The target is a DUF5018 domain-containing protein from Echinicola.

Target sequence: MLLSACLQSGLEELPAFEEADITNFRFEYRWINEEGNYPQLNVQGLETLTEVDATSGTVTCVVKVPNASQDFPESIRSQVALSELVGFADISNASTIQPTDGAPVLGQLADFSQGPYEYEITAANGNKKVWILEIAGFEK

Starting nanobody, numbered sequentially along the chain: QVQLQESGGGLVQPGGSLRLSCAASGTISSLKILGWYRQAPGKERELVASINRKGYTLYAESVEGRFTISRDNVKNTLYLQMNSLKPEDTAMYYCRDFRSKSWGQGTQVTVSS

Predicted complex (target, then binder):
């Protein structure tokens, strides 16, 4: 439980957050099984090690595809590529993120096989910061 | 511009231990994520472990619980403590700087009775 110093003033007004940071980045592989009566979306999270440098505004990632399993068979695992991933960023509270300069849209299928990529974070108070995402390794 | 030099390989019996080191030099300000790879004869080079500057790690499932990656950010040295070694750990082990895409020349680990 974190207590904010702002709660000690007797005034119940919360300041707008000023941080415009990326704190983590992660990837999923998604595929649709169209057998049967209804399409089924399947999701496999990838293993990601990140280095976040808020001073330079960079996120460096190494991505590893997990070993095959019952829910992630080799026939599907073999198809995983950077060109067909869904990316997600963890960002500062109450901030927003947008791709810039043609970067892949987060939260939907996109191509991460090029790069580096630019994303702009807008803090709750309107501060803006450009971040660079670099995928420095992709291991299957 | 990053140069990497591995050391600490050798011949060891099954169940034994080795500690690998990798010294980095050159443009060391670029060092973010470092890792160990290995390549057994006739196989592709595979990731063993990686570590960021804060000490967060990622391991291959085959070595998790037996190997420990660590780094000294002052000396710019990467380590791999390998315990409970098995014959299938026999390989040339390489140090990797992911950002510069640099490799070391490798150090041989042989696990044999």
């Amino acid at each position: 439980m974190l207590l904010s110093a702002c709660l000690q003033s007797g005034l119940e007004e919360l300041p707008a957050f000023e941080e415009a940071d990326i704190t983590n980045f992660r990837f999923e592989y998604r595929w649709i099984n169209e057998e049967g009566n209804y399409p089924q979306l399947n999701v496999q999270g990838l293993e990601t090690l990140t280095e976040v440098d808020a001073t330079s505004g960079t996120v460096t990632c190494v991505v590893k595809v997990p070993n095959a399993s019952q829910d992630f068979p080799e026939s599907i695992r073999s198809q995983v590529a950077l060109s067909e991933l869904v990316g997600f960023a963890d960002i500062s509270n109450a901030s927003t993120i947008q791709p810039t300069d043609g970067a892949p849209v987060l939260g939907q299928l996109a191509d991460f096989s090029q790069g580096p990529y630019e994303y702009e974070i807008t803090a709750a108070n309107g501060n803006k910061k450009v971040w660079i995402l670099e995928i420095a390794g992709f291991e299957k | 511009q990053v140069q990497l030099q591995e050391s600490g390989g050798g011949l060891v019996q099954p169940g034994g231990s080795l500690r690998l080191s990798c010294a980095a030099s050159g443009t060391i300000s670029s060092l973010k994520i470092l890792g160990w790879y290995r390549q057994a004869p006739g196989k592709e080079r595979e990731l063993v472990a990686s570590i960021n500057r804060k000490g967060y790690t990622l391991y291959a499932e085959s070595v998790e619980g037996r190997f420990t990656i660590s780094r000294d950010n002052v000396k710019n040295t990467l380590y791999l403590q390998m315990n409970s070694l098995k014959p299938e750990d026999t390989a040339m082990y390489y140090c990797r700087d992911f950002r510069s895409k640099s490799w070391g020349q490798g150090t041989q680990v042989t696990v044999s009775s």

The structures and binding changes described here are computed predictions, not measurements.

## Variant 1: R53->N

With R53->N in CDR2, predicted association with the target deteriorates. R53 lies against target E51 and hydrogen-bonds to it through the backbone, whereas the shorter asparagine only grazes it. The nanobody shifts, making some new contacts but losing those between its framework Y37 and target E139. A long, positive side chain probably suits this acidic spot. The starting design remains the parent sequence.

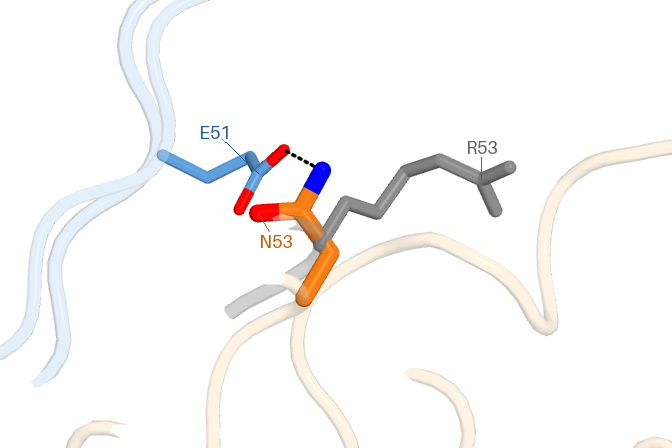
R53->N near target E51, with the old side chain in gray, the new one in orange and the target in blue. Here and below, any dashes link polar atoms that lie close in one sampled model; the text follows the consensus of the predictions, so the two can differ.

## Variant 2: Y56->S

Y56->S, also in CDR2, is predicted to strengthen binding. Tyrosine and serine both just brush target L49, so the contacts do not explain the gain. Serine is carried forward.

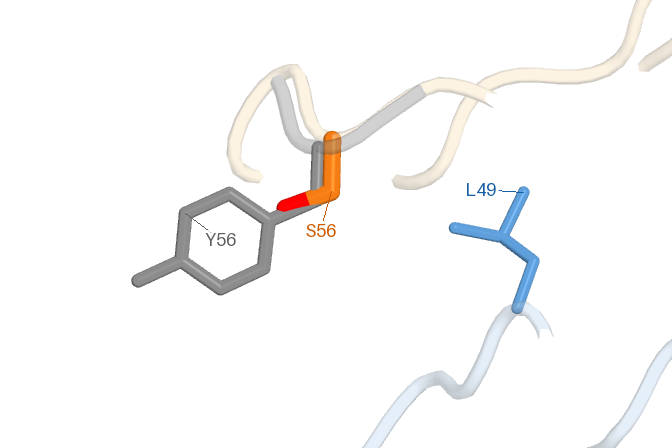
Y56->S near target L49.

## Variant 3: L58->I + Y59->F + R99->N

Following L58->I + Y59->F + R99->N, modelled binding is enhanced. In CDR2, L58 rests on target E47, T48, L49 and K64, while isoleucine keeps only L49 and K64. Position 59 stays marginal. In CDR3, N99 gives up arginine's salt bridge to target E134 and its packing on target T60, and CDR1's K32 gains a hydrogen bond to target T58. This comparison alone cannot assign credit, and all three mutations enter the parent sequence.

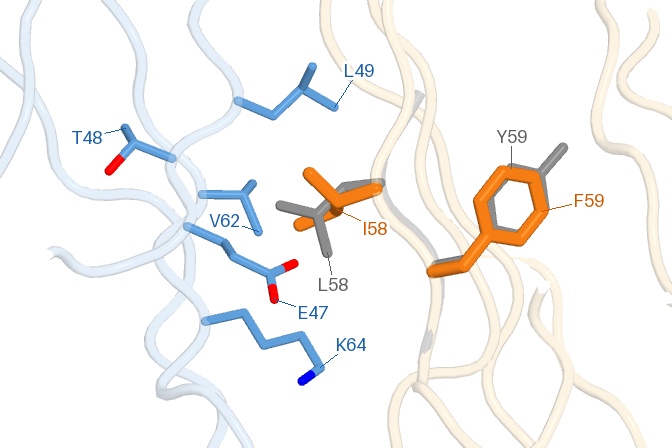
L58->I + Y59->F, with target E47, T48, L49, V62 and K64.

## Variant 4: S50->E + S56->N + F59->Q

In the modelled complex, the S50->E + S56->N + F59->Q variant binds far less favorably than the parent sequence. In CDR2, S50 hardly reaches target L49 and V62, but glutamate presses against both. N56 remains peripheral, Q59 has no stable contact, and CDR3's F98 loses target G137. Placing a charge against two hydrophobic residues is a plausible cost, though the mutations are not separated. None is kept.

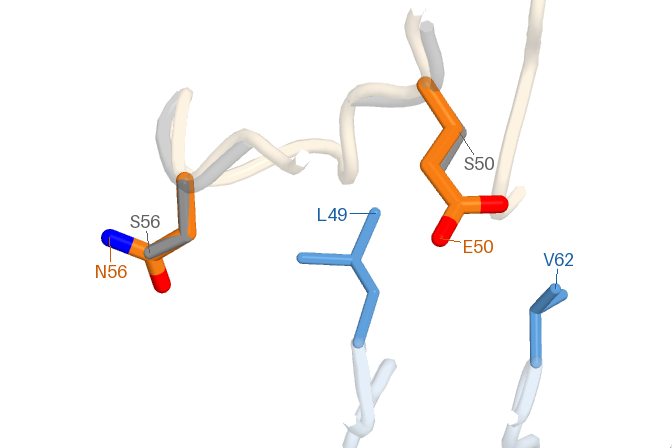
S50->E + S56->N, with target L49 and V62.

## Variant 5: F59->Y

Introduced into the parent sequence, F59->Y produces essentially no change in predicted binding. Either ring only skims target E47 and K64, so the hydroxyl appears to matter little. F59 stays.

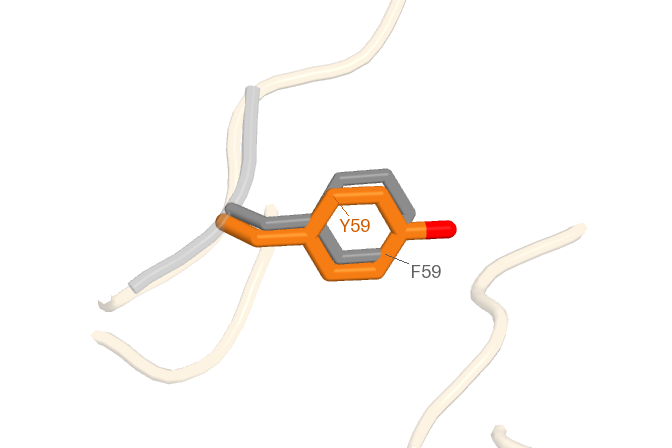
F59->Y, with no target residue near enough to draw.

## Variant 6: S50->G + N52->Q + I58->T

With S50->G + N52->Q + I58->T, predicted association deteriorates sharply, and no reliable pose emerges. In the parent sequence, all three CDR2 residues meet target L49, S50 only faintly. N52 also hydrogen-bonds to the backbone of target T50, and I58 leans on target K64. A longer amide could misplace that bond, threonine offers less hydrophobic surface, and glycine may loosen the backbone. Any could contribute, and all are discarded.

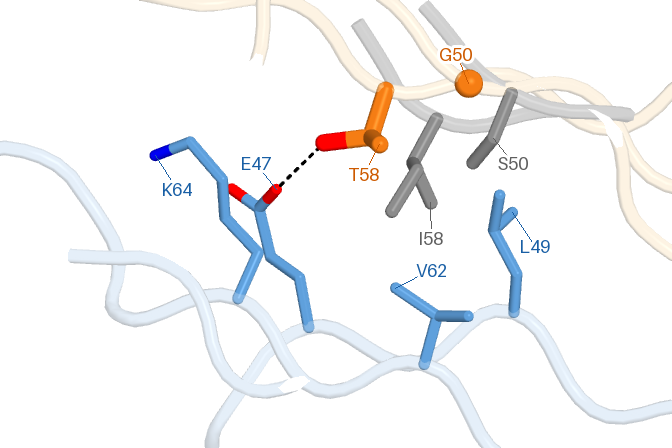
I58->T + S50->G, with target E47, L49, V62 and K64.

## Variant 7: N99->R

N99->R is predicted to weaken binding. Arginine recovers its salt bridge to target E134 and its packing on target T60, but binder K32 loses its hydrogen bond to target T58. This reversal isolates one mutation from variant 3 and supports keeping asparagine. The long arginine may interfere with K32's placement, so a salt bridge is not automatically a net gain.

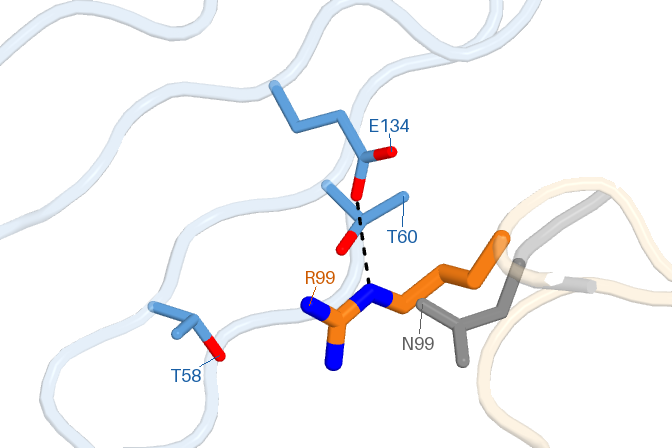
N99->R, with target T58, T60 and E134.

## Variant 8: N52->T + R53->K + F98->W

Following N52->T + R53->K + F98->W, modelled binding is greatly reduced. T52 touches target L49 and E51 but lacks asparagine's hydrogen bond to the target T50 backbone. K53 keeps the backbone bond to target E51 without the packing. W98 retains phenylalanine's contacts with target V62, A136 and G137 and extends to E139, while CDR1's I33 loses target T50. The missing hydrogen bond or the bulkier ring may be responsible. The parent sequence stands.

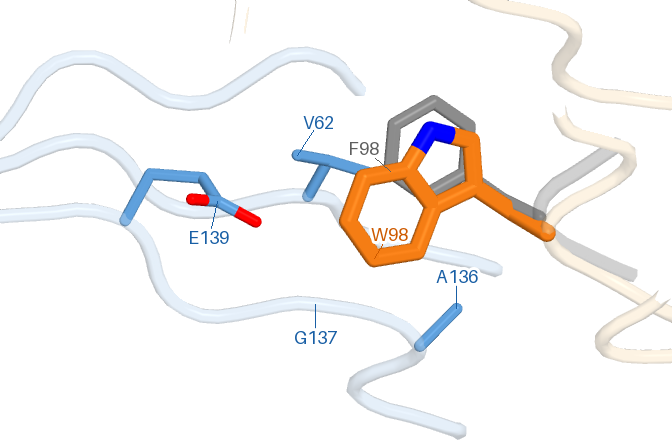
F98->W, with target V62, A136, G137 and E139.

## Variant 9: I58->R

The I58->R variant is predicted to bind far less favorably than the parent sequence, and it has no dependable pose. Isoleucine sits against target L49 and K64. Arginine would bring a long, positive side chain beside a leucine and a lysine, probably a poor match for both. I58 is retained.

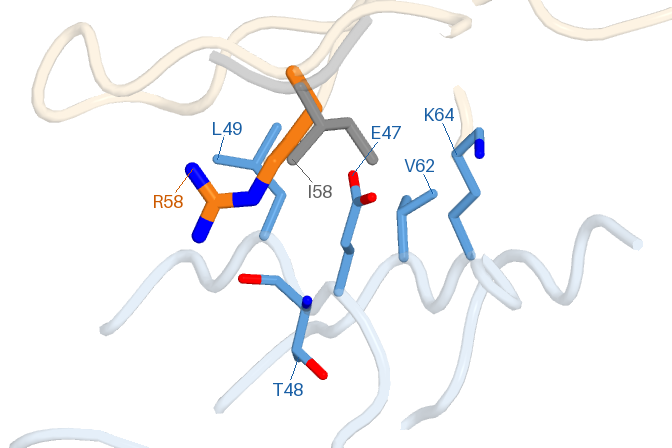
I58->R laid onto the earlier design's pose, with target E47, T48, L49, V62 and K64.

## Variant 10: S50->A

Introduced into the parent sequence, S50->A produces a gain in predicted binding. Serine lightly touches target L49 and V62, and alanine only L49, so no new contact accounts for it. Removing a hydroxyl beside hydrophobic residues may reduce the cost of shedding water, which would also fit the poor result of the variant containing E50. Alanine is carried forward.

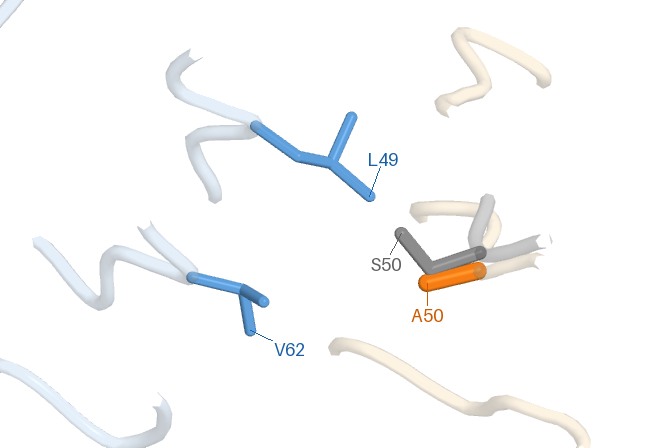
S50->A near target L49 and V62.

## Variant 11: R53->K

With R53->K, predicted association holds. Lysine preserves both the packing and the backbone hydrogen bond at target E51. Unlike asparagine, it shares arginine's length and charge, and it is unlikely to explain the loss in variant 8 by itself. R53 stays.

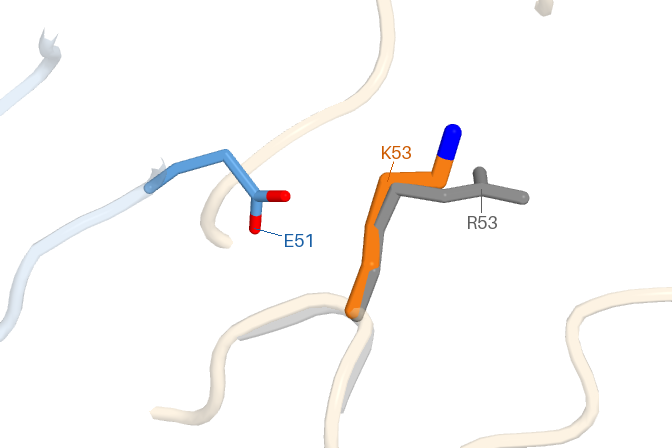
R53->K beside target E51.

## Variant 12: F59->Y

F59->Y, now alongside A50, is predicted to leave binding about the same. Both rings again make only glancing contact with target E47 and K64, and the parent sequence keeps phenylalanine.

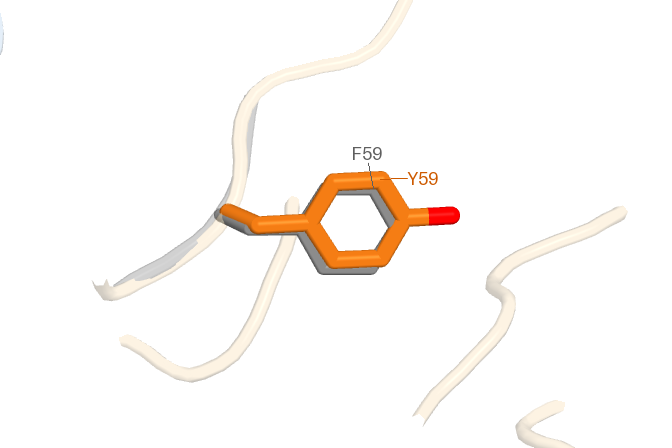
F59->Y alone, as no target residue lies close enough to show.

## Variant 13: R96->L

Following R96->L in CDR3, modelled binding is essentially unaltered. Neither side chain has a persistent contact with the target, which probably explains why the charge is dispensable. The mutation is not adopted.

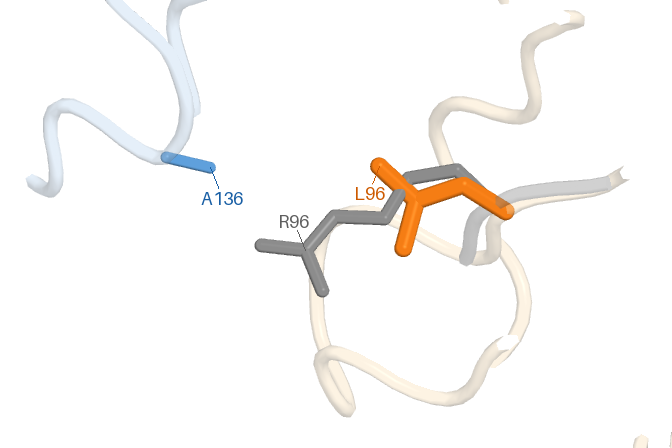
R96->L, with target A136.

## Variant 14: I33->P + N99->S + K101->L

In the modelled complex, the I33->P + N99->S + K101->L variant binds far less favorably than the parent sequence. I33 spans target L49, T50, E51, T60 and V62, whereas proline reaches only E51 and T60. In CDR3, S99 makes no lasting contact, L101 forfeits lysine's salt bridge to target E134, and F98 loses target G137. The shrunken hydrophobic contact at position 33 is a likely cause, although it is not isolated. All three are dropped.

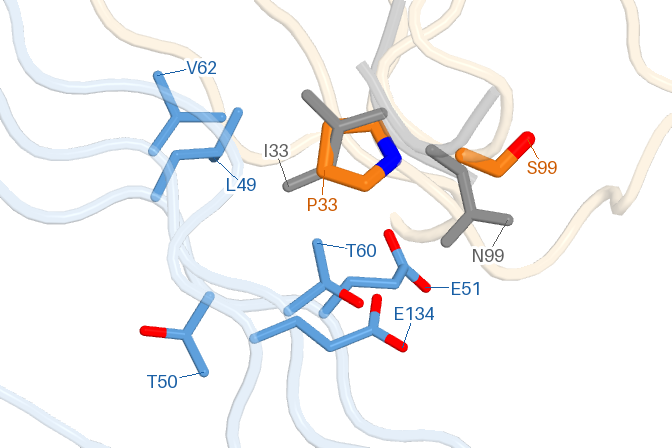
I33->P + N99->S, with target L49, T50, E51, T60, V62 and E134.

## Variant 15: F59->N

Introduced into the parent sequence, F59->N produces no appreciable change in predicted binding. Asparagine skims target E47 and K64 just as phenylalanine does, suggesting that this position needs no ring. F59 remains.

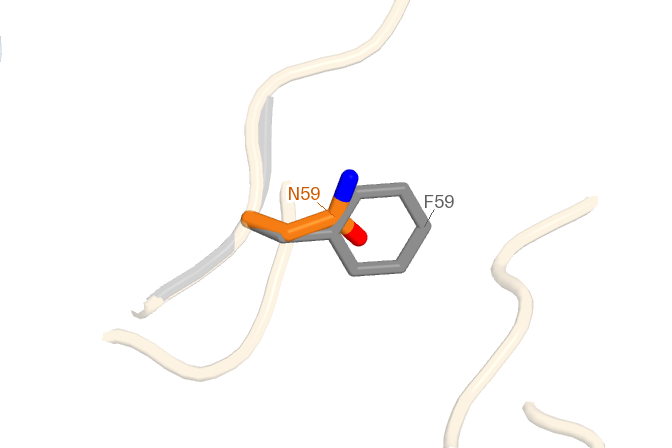
F59->N, with no target residue within drawing range.

## Variant 16: K101->H

With K101->H, predicted association stays about level. The salt bridge to target E134 disappears, but histidine settles on target A136, and binder N99 now rests on target T60. These contacts may compensate, or the bridge may contribute little. Either way, its loss alone seems unlikely to explain variant 14. K101 is kept.

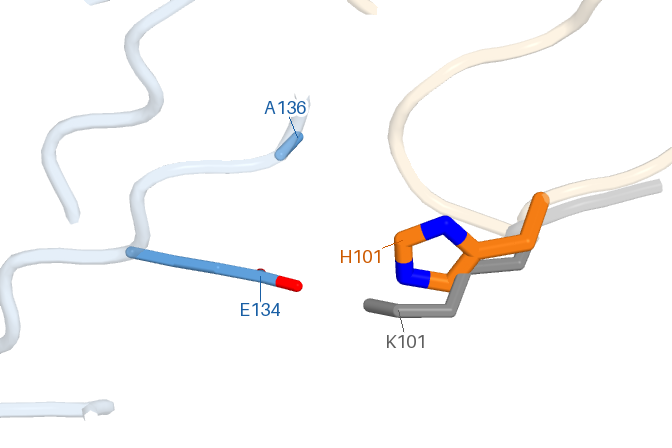
K101->H, with target E134 and A136.

## Variant 17: I58->H

I58->H is predicted to weaken binding greatly. Histidine adds target E47 and T48 to isoleucine's contact with L49. However, the binder's framework E61 loses its salt bridge to target K64 and its hydrogen bond to the target N67 backbone, even as it escapes the like charge of target E47. As with arginine, a larger, more polar side chain seems to fit poorly. I58 stays.

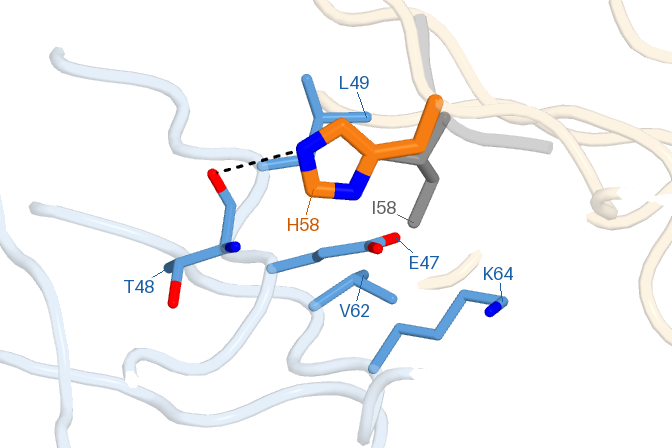
I58->H, with target E47, T48, L49, V62 and K64.

## What the target wants from a binder

The best design is variant 10, carrying S50->A + Y56->S + L58->I + Y59->F + R99->N. It is predicted to bind far better than the starting nanobody, with a confidently modelled interface.

Final sequence: QVQLQESGGGLVQPGGSLRLSCAASGTISSLKILGWYRQAPGKERELVAAINRKGSTIFAESVEGRFTISRDNVKNTLYLQMNSLKPEDTAMYYCRDFNSKSWGQGTQVTVSS

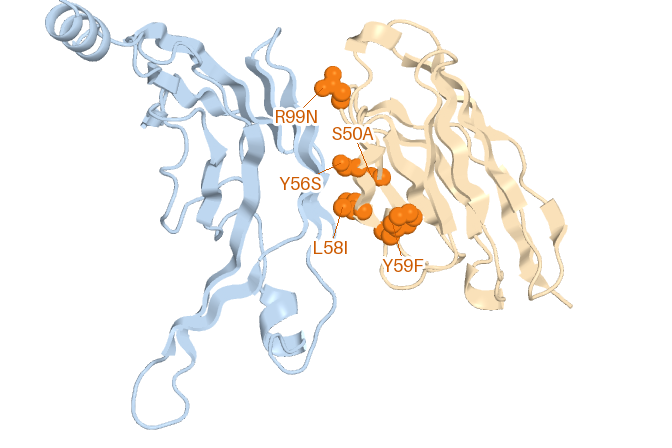
The final complex, with the target in pale blue, the binder in pale orange and the side chains that differ from the start as orange spheres.

The predictions favor nonpolar side chains over the target's strand residues L49 and V62. Binder I33 covers both, I58 rests on L49, and F98 lies over V62, A136 and G137. Beside them, alanine is preferred to serine at binder position 50, and nearby position 56 does better with serine than tyrosine.

Polar contacts surround this patch in the model. Binder N52 bonds to the target T50 backbone, and position 53 favors arginine or lysine against target E51. Binder K32 pairs with target D53 and bonds to T58, a bond seen with asparagine but not arginine at binder position 99. From the framework, Y37 and L47 meet target E139, and E61 engages target K64 and N67. Binder positions 59, 96 and 101 tolerate the single mutations tried.

The predictions argue against arginine or histidine at binder position 58, asparagine at 53 and arginine at 99. Glutamate or glycine at 50, proline at 33, threonine at 58, tryptophan at 98 and replacements for N52 are also suspect, though each appears only alongside other mutations. Overall, they favor a close hydrophobic fit and preserved hydrogen bonds over simply adding contacts or charges.